# Side-chain requirements for a nanobody against a bacterial cytochrome c

The site on this cytochrome c, from an unclassified gammaproteobacterium, posed a problem of mixed chemistry. Its helices and loops placed nonpolar side chains beside acidic and basic ones, so a binder had to cover greasy surface while accommodating charges of both signs. The binder was a 122-residue nanobody (VHH). All structures and binding effects were model predictions, and experiments might show otherwise.

Target sequence: MMTAFVTLLAAAEVLSPPARPAKLEICALCHGEDGRAKTPVAPNLAGQNAAYMERALHRFRTGQRDGDGMNALVRSLTPEEVSELVAWYAAQPCLGPQP

Starting nanobody: QVQLQESGGGLVQPGGSLRLSCSASGSISSAAAVGWYRQALGKQRELVANILRSGRISYIDSVKGRFTISRDNAKNMVYLQMNSLKPEDTAVYFCNALIFDPYSGRPFQDYWGQGTQVTVSS

The two are predicted to dock like this:
């Protein structure tokens, strides 16, 4: 009589894509939801370094950097929303052919 | 061009309520966001709550469940109902409108009211 032991492997923690931020819609007016800029004054953000974006947004908020409208937009975001948006854009695939 | 005027501030005891109103001289229905900010003495101005054009609302964590933002586009009014007030809510409160113009070299610009003082003290 053989006793079968079913070993449950602990599932490795899988990094999920970041949740869609609540305020993505306002950023997307210029940068696109996927970080492919929709206006000539906005840079592409798809796959941009998170630390760079955090620093840039801080400098826009404080006025240390003029953002051609980004300063006013960043003031409308909570610190938590900034983190969510940075994570979203950093996780977008880098630029490539669009289907 | 938007001109904003706040009212409804005052002195209130902890646990009390106030309702702030913001009157706009121009249409706010097309604003990308309208909202309330506050600045305590010696502190930076911080967002409290806003409403996007889509109707999406957000609050900072310290006011969730106590404050309610709303707007009336037909009357060009924005409101902040403040309940269960705490001493840490003491600040000058400012109304703000964020205007989006996709054809401008500066596509976002905000406009501010003069502020109204809210004081919560025992």

Numbering ran sequentially along each chain, without an antibody scheme. Each mutant was built from and compared with the parent sequence, the best design at that point. Edited residues belonged to the nanobody, and the residues they touched belonged to the target.

## 1. Leu52Asn, Pro107Tyr and Phe108Tyr

Leu52 in CDR2 had rested on target Lys23 and Glu25. In CDR3, Pro107 had grazed Cys30, Val41 and Asp68, and Phe108 had covered Ile26, Gly69 and Leu73. Modeled together, the edits appeared to impair binding severely, leaving no reliable placement. Added polarity at two nonpolar contacts was a possible cause.

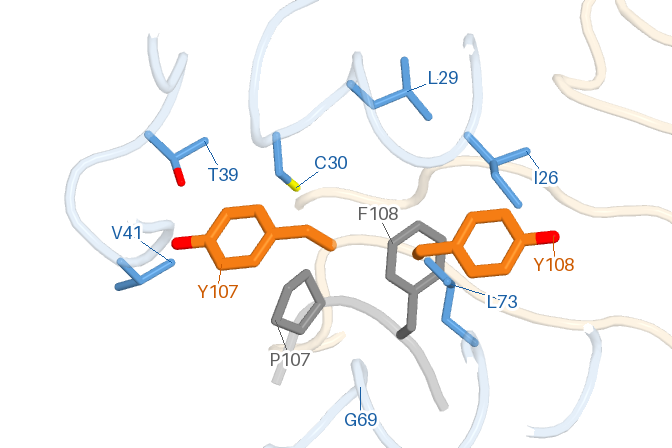
Phe108Tyr and Pro107Tyr near target Ile26, Val41 and Leu73, with old side chains gray, new ones orange and target residues blue. The close-ups each come from a single predicted structure, whose polar contacts are dashed; the text goes by what most predictions agree on, which may be fewer bonds.

## 2. Arg56Trp, Ser58Tyr and Phe100Ile

Arg56 in CDR2 had lain against target Ala22, hydrogen-bonded to its backbone and formed a salt bridge with Glu25. Ser58 had hydrogen-bonded to Glu81, and Phe100 in CDR3 had covered Leu29 and Cys30. Upon these edits, the complex was predicted to form far less readily. Its geometry was uncertain, although the new rings may have crowded CDR2.

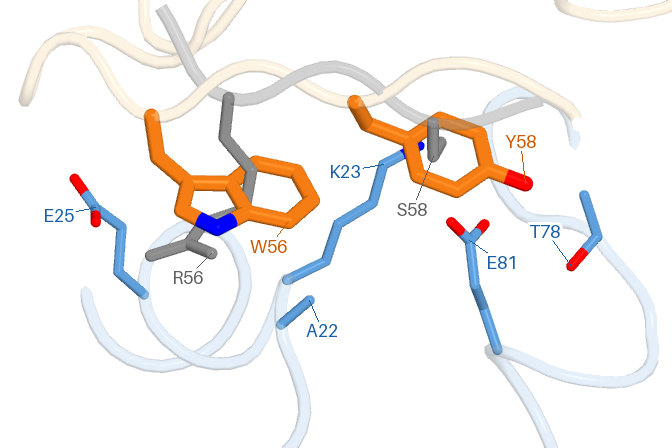
Arg56Trp and Ser58Tyr near target Ala22, Glu25 and Glu81.

## 3. Asn50Arg, Gly105Tyr, Arg106Thr and Pro107Lys

Asn50 in CDR2 had hydrogen-bonded to target Lys23 and the Ser76 backbone. Arg106 in CDR3 had formed salt bridges with Asp66 and Asp68, while Gly105 and Pro107 had made only glancing contacts. In this mutant, the predicted interaction was greatly weakened, and no dependable complex emerged. Placing arginine near Lys23 while removing it from the aspartates plausibly worsened the charge match.

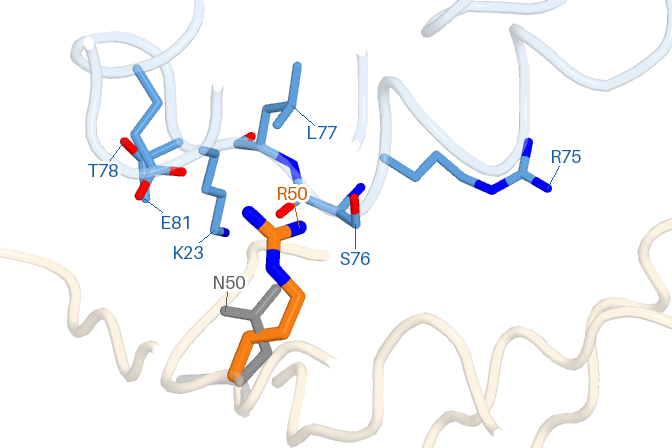
Asn50Arg near target Lys23 and Ser76, with the mutant laid onto the parent's pose.

## 4. Arg56Ile

This edit replaced the arginine that had engaged target Ala22 and Glu25. As modeled, it appeared to enhance binding, and the mutant became the parent sequence. Ile56 kept only the nonpolar contact with Ala22. The salt bridge had presumably been worth little, as is common when a flexible side chain must give up water and mobility to form one.

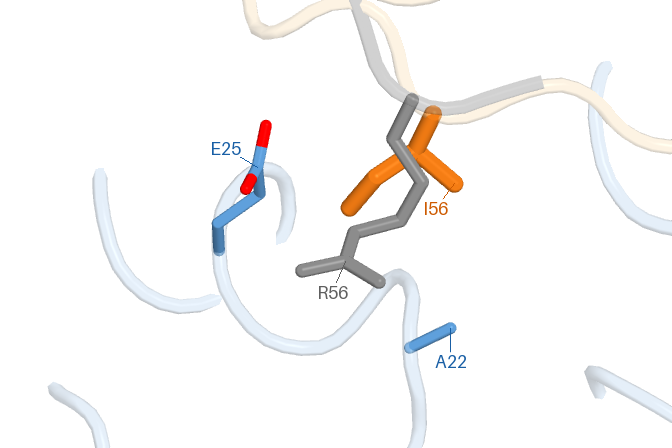
Arg56Ile beside target Ala22 and Glu25.

## 5. Ile56Arg, Gly105Pro and Pro107Leu

Ile56 had rested on target Ala22, Gly105 had brushed Asp68, and Pro107 had skimmed Val41, Asp68 and Gly69. Upon these edits, the modeled complex formed much less readily. Arg56 regained its hydrogen bond to Ala22 but lay near the like-charged Arg20. Pro105 made no lasting contact, and Leu107 only grazed Cys30, Thr39 and Val41. The reversal at 56 probably contributed, and moving the proline may have distorted CDR3.

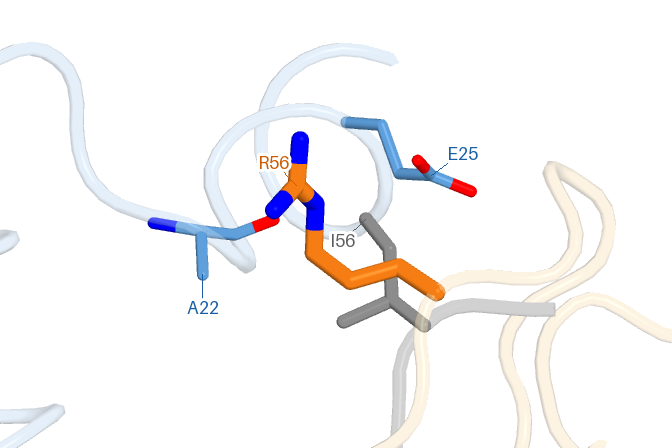
Ile56Arg beside target Ala22 and Glu25.

## 6. Ala32Asn, Leu98Met and Pro107Ile

Ala32 in CDR1 had lightly touched target Ile26, Leu98 in CDR3 had rested on Ala72, and Pro107 had skimmed the loops around Val41 and Asp68. In this mutant, the predicted interaction was sharply weakened. Without a trustworthy structure the cause remained open, though polar asparagine seemed a poor partner for Ile26.

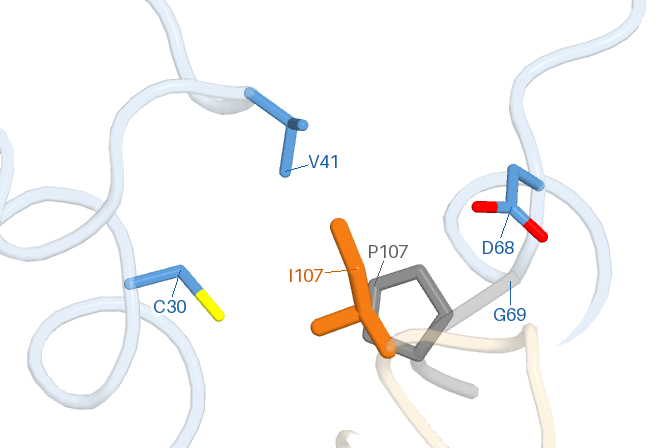
Pro107Ile near target Cys30, Val41 and Asp68.

## 7. Asn50Ile

The amide of Asn50 had linked target Lys23 and the Ser76 backbone. Modeled alone, its replacement appeared to impair binding drastically, and the nanobody found no convincing position. Isoleucine is similar in size but cannot hydrogen-bond through its side chain, suggesting that these polar links anchored the complex.

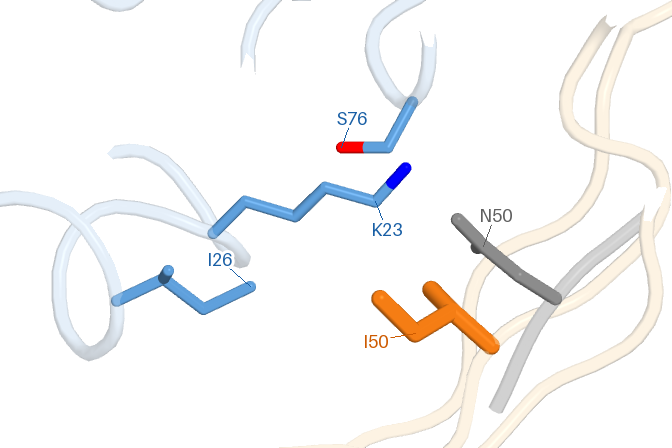
Asn50Ile near target Lys23, Ile26 and Ser76.

## 8. Ser58Gly, Tyr59Arg, Phe100Met and Phe108Arg

In CDR2, Ser58 had bonded to target Glu81 and Tyr59 had brushed Thr78. Phe100 had covered Leu29, and Phe108 had covered Ile26, Gly69 and Leu73. Upon these edits, the complex was predicted to form far less readily. The nanobody docked differently, with Gly58 and Arg59 grazing Leu29, Met100 against Ala72 and Arg75, and Arg108 disengaged. A charge probably did not suit the nonpolar patch that Phe108 had occupied.

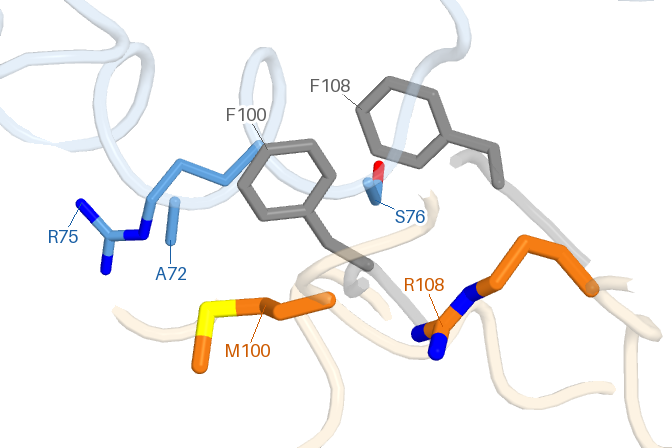
Phe108Arg and Phe100Met near target Ala72, Arg75 and Ser76, with the old binder laid onto the new pose.

## 9. Tyr59Phe, Leu98Phe, Phe100Glu and Phe108Tyr

Tyr59 had brushed target Thr78, while Leu98, Phe100 and Phe108 had formed a nonpolar face against Ala72, Leu29, Ile26 and Leu73. In this mutant, the modeled interaction was greatly weakened, with no credible binding mode. A carboxylate against Leu29 was one likely liability, although its effect was not isolated.

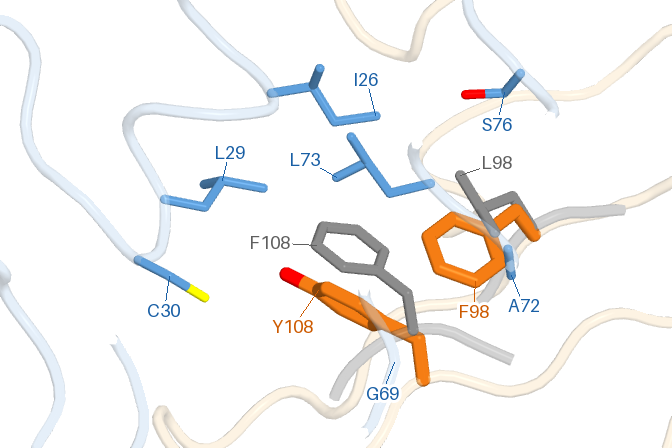
Phe108Tyr and Leu98Phe near target Ile26, Ala72 and Leu73, with the mutant laid onto the parent's pose.

## 10. Ser54Asp, Pro107Arg, Phe108Pro and Asp110Thr

Ser54 in CDR2 had hydrogen-bonded to target Glu25. In CDR3, Pro107 had made light loop contacts, Phe108 had covered Ile26 and Leu73, and Asp110 had touched Ala72 and paired with Arg75. The modeled edits appeared to impair binding severely, and placement became unreliable. Repulsion between Asp54 and Glu25, lost nonpolar cover and the missing salt bridge could each have contributed.

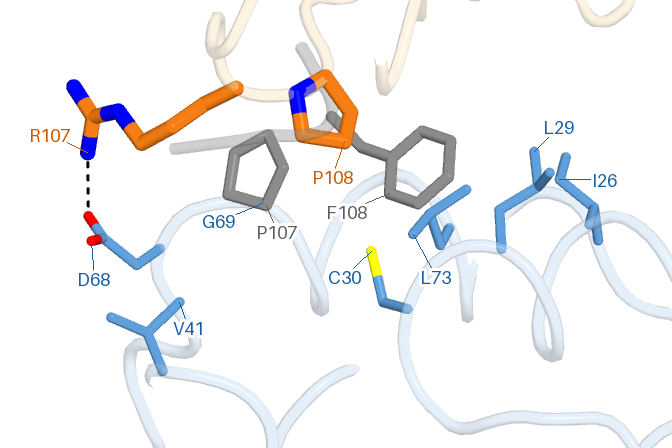
Phe108Pro and Pro107Arg near target Ile26, Val41 and Leu73.

## 11. Ala32Val, Ala33Leu, Ile56Gly and Phe108Met

In CDR1, Ala32 had grazed target Ile26 and Ala33 had made no lasting contact. Ile56 had rested on Ala22, and Phe108 on Ile26, Gly69 and Leu73. Upon these edits, the complex was predicted to form more readily, and all four entered the parent sequence.

Val32 settled against Ile26 and Leu29, Leu33 lay on Lys23, and Met108 added Leu29 to the former contacts of Phe108. Gly56 no longer engaged the target. Nanobody Pro107 closed onto Val41, while framework Tyr37 and Leu47 lost their packing against Arg75 and Leu77, respectively. Fuller aliphatic coverage of the Lys23–Leu29 helix probably explained the gain, but no edit could be credited individually.

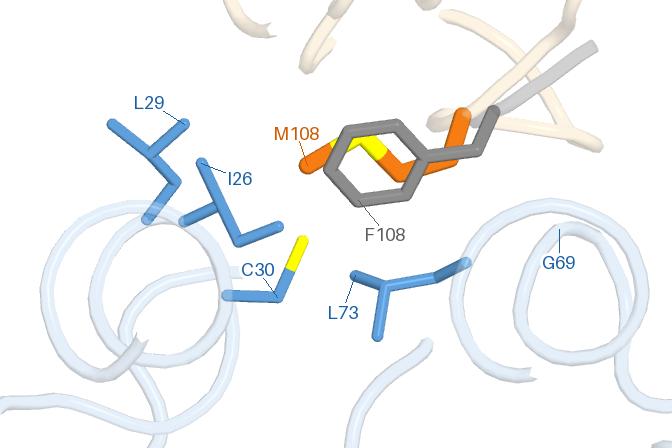
Phe108Met among target Ile26, Leu29, Gly69 and Leu73.

## 12. Leu52Glu, Ser54Asn, Arg106His and Asp110Met

Leu52 had covered target Ala22, Lys23 and Glu25, and Ser54 had bonded to Glu25. Arg106 had paired with Asp66, and Asp110 with Arg75. In this mutant, the predicted interaction was far weaker, and no well-defined complex resulted. The edits probably sacrificed both salt bridges while bringing an acid close to Glu25.

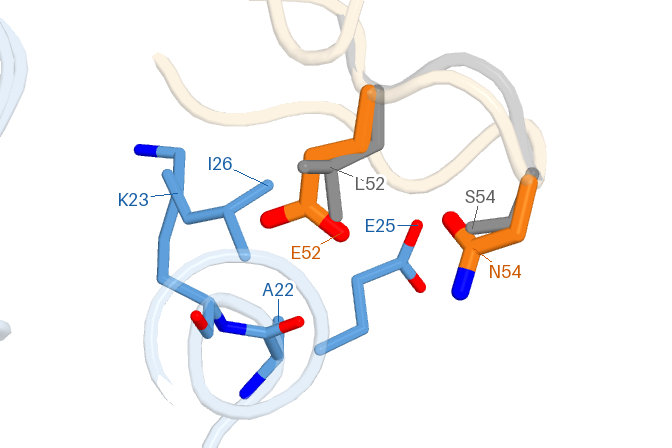
Leu52Glu and Ser54Asn near target Lys23 and Glu25, with the mutant laid onto the parent's pose.

## 13. Arg53Lys, Ser54Ile, Ser58Lys and Arg106Lys

Arg53 in CDR2 had grazed target Glu25, and Ser54 had hydrogen-bonded to it. Ser58 had bonded to Lys23 and Glu81, while Arg106 had engaged Asp66 and Asp68. As modeled, the edits appeared to impair binding markedly. Ile54 lay against Glu25, Lys58 against Thr78 and Glu81, and Lys106 against Asp68, all without the former polar bonds. Lys53 and nanobody Leu52 lost touch with Glu25. Mere contact apparently could not replace well-aligned hydrogen bonds.

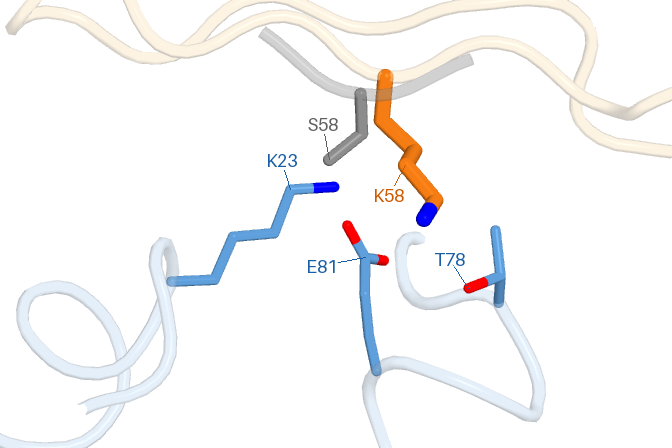
Ser58Lys near target Lys23, Thr78 and Glu81.

## 14. Tyr59Met, Leu98Arg, Phe100Tyr and Asp110Asn

Tyr59 had brushed target Thr78, Leu98 had rested on Ala72, Phe100 had covered Leu29 and Cys30, and Asp110 had paired with Arg75. Upon these edits, the modeled complex formed far less readily, and its arrangement was uncertain. Adding a positive charge and removing a negative one near Arg75 may have been unfavorable.

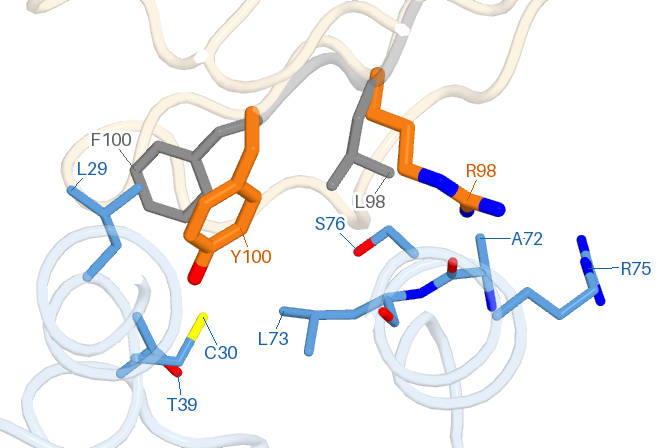
Phe100Tyr and Leu98Arg near target Leu29, Ala72 and Arg75, with the mutant laid onto the parent's pose.

## 15. Ser104Ala

Ser104 in CDR3 had made no persistent target contact. In the alanine mutant, the predicted interaction was essentially preserved, and the parent sequence was retained. Ala104 also stayed clear of the target. Nanobody Phe100 lost its packing against Cys30, and Pro107 against Val41, at no evident cost.

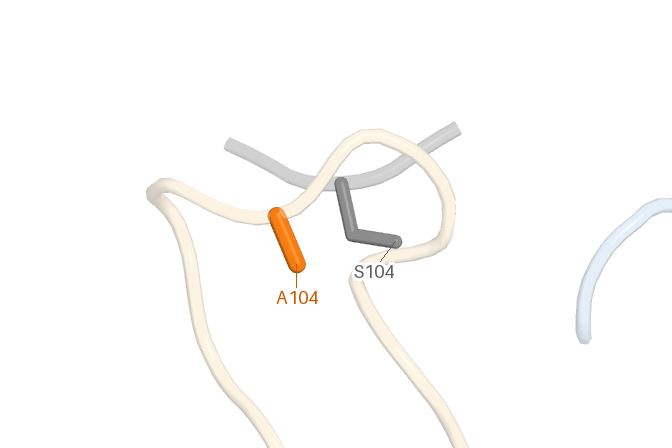
Ser104Ala, with no target residue close enough to be drawn.

## 16. Tyr103Asn

Tyr103 in CDR3 had also lacked a stable target partner. The modeled edit appeared to leave binding about the same and was not adopted at this step. Asn103 found no partner either, suggesting that the ring had contributed little.

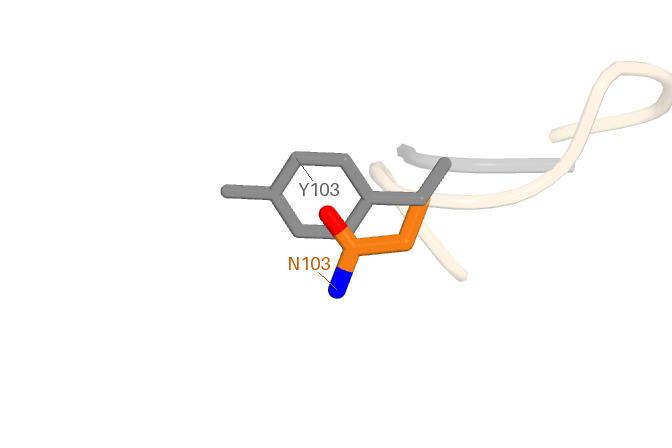
Tyr103Asn, with no target residue near enough to show.

## 17. Val34Thr

Val34 in CDR1 had not engaged the target. Upon this edit, the complex was predicted to form about as readily, and the parent sequence stood. Thr34 remained outside the interface, and its valine-like shape probably kept the local structure intact.

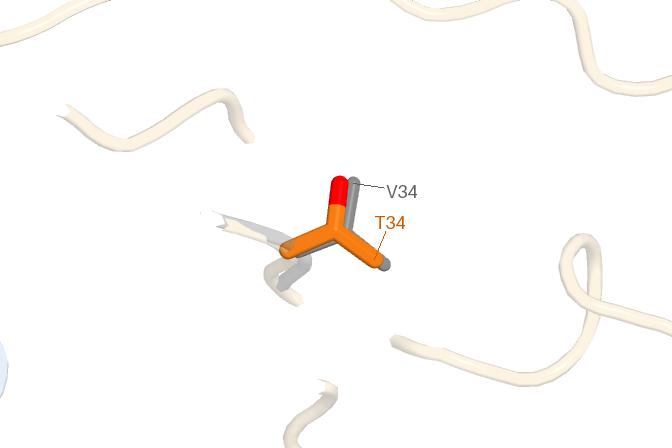
Val34Thr, with no target residue within drawing range.

## 18. Arg106Ala

Arg106 had formed a salt bridge with target Asp66 and lain against Asp68. In the alanine mutant, the predicted interaction was weakened. Ala106 reached neither residue. Elsewhere in the nanobody, Leu33 and Leu52 took over contact with Ile26 from Val32, and Pro107 lost its hold on Val41. Arginine seemed to help this parent sequence, through its charge or by steadying the loop.

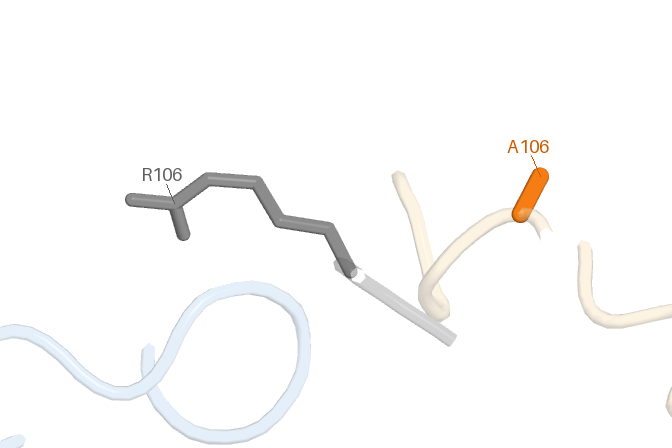
Arg106Ala, with the old binder laid onto the new pose and no target residue close enough to be drawn.

## 19. Ala31Ile, Tyr103Asn and Pro107Phe

Ala31 in CDR1 and Tyr103 had made no lasting contacts, while Pro107 had rested on target Cys30 and Val41. Modeled together, the edits appeared to enhance binding, and all three were kept.

Phe107 spread across Thr39, Pro40 and Val41, whereas Ile31 and Asn103 stayed off the target. Nanobody Arg106 lost its salt bridge with Asp66, and Met108 its packing against Leu73. Because Tyr103Asn alone had been neutral, the new ring was the likeliest source of the gain, although an indirect effect of Ile31 was not excluded. Earlier replacements at 107, including tyrosine, had all accompanied other edits, so they did not show that proline was required.

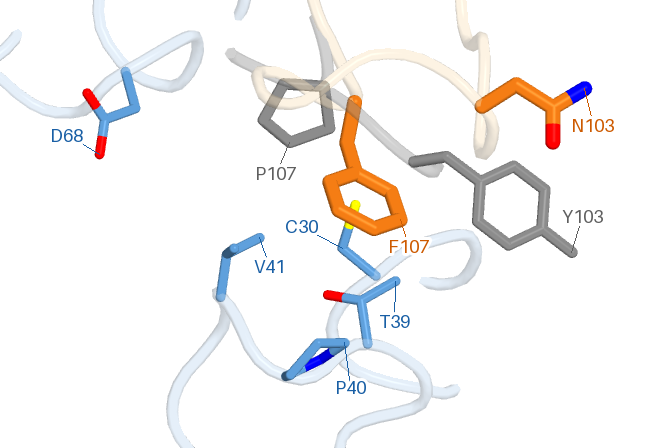
Pro107Phe and Tyr103Asn, with target Thr39, Pro40 and Val41 among the residues drawn.

## The best design and the target's preferences

Mutant 19 was the best design overall, with a confidently modeled interface and far better predicted binding than the start. It carried Ala31Ile, Ala32Val, Ala33Leu, Arg56Gly, Tyr103Asn, Pro107Phe and Phe108Met.

Final nanobody: QVQLQESGGGLVQPGGSLRLSCSASGSISSIVLVGWYRQALGKQRELVANILRSGGISYIDSVKGRFTISRDNAKNMVYLQMNSLKPEDTAVYFCNALIFDPNSGRFMQDYWGQGTQVTVSS

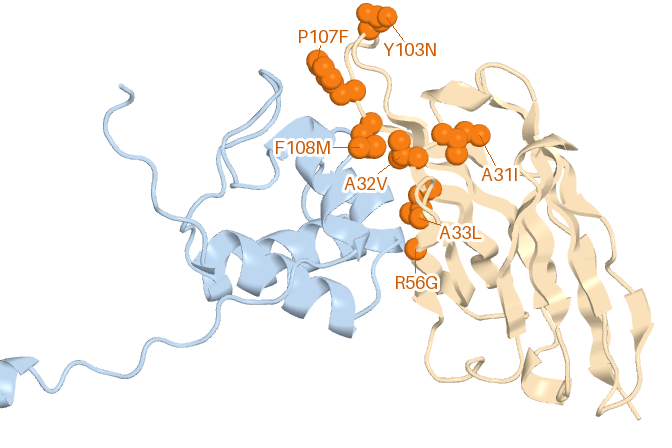
The whole final complex, with the target pale blue, the binder pale orange and side chains that differ from the start as orange spheres.

The predictions favored broad nonpolar coverage. Nanobody Val32, Leu33 and Leu52 supplied aliphatic contacts along target Ala22 to Ile26. In CDR3, Leu98 met Ala72 and Leu73, Phe100 met Leu29 and Cys30, Met108 met Gly69, and Phe107 extended onto the Thr39–Val41 loop.

They also favored short, well-placed polar side chains. Nanobody Asn50, bonded to target Lys23 and Ser76, had the clearest support from a single edit. Ser54 at Glu25, Ser58 at Lys23 and Glu81, and Asp110 at Arg75 were supported only by combined edits. Salt bridges varied in value: arginine at 56 was better replaced, whereas Arg106 outperformed alanine, although the final design lacked its bridge. Nanobody positions 34, 103 and 104 tolerated the changes tried.

The predictions argued against isoleucine or arginine at nanobody position 50. Less directly, they disfavored charges at 98, 100 and 108, acids facing target Glu25, and bulky replacements for the two CDR2 serines.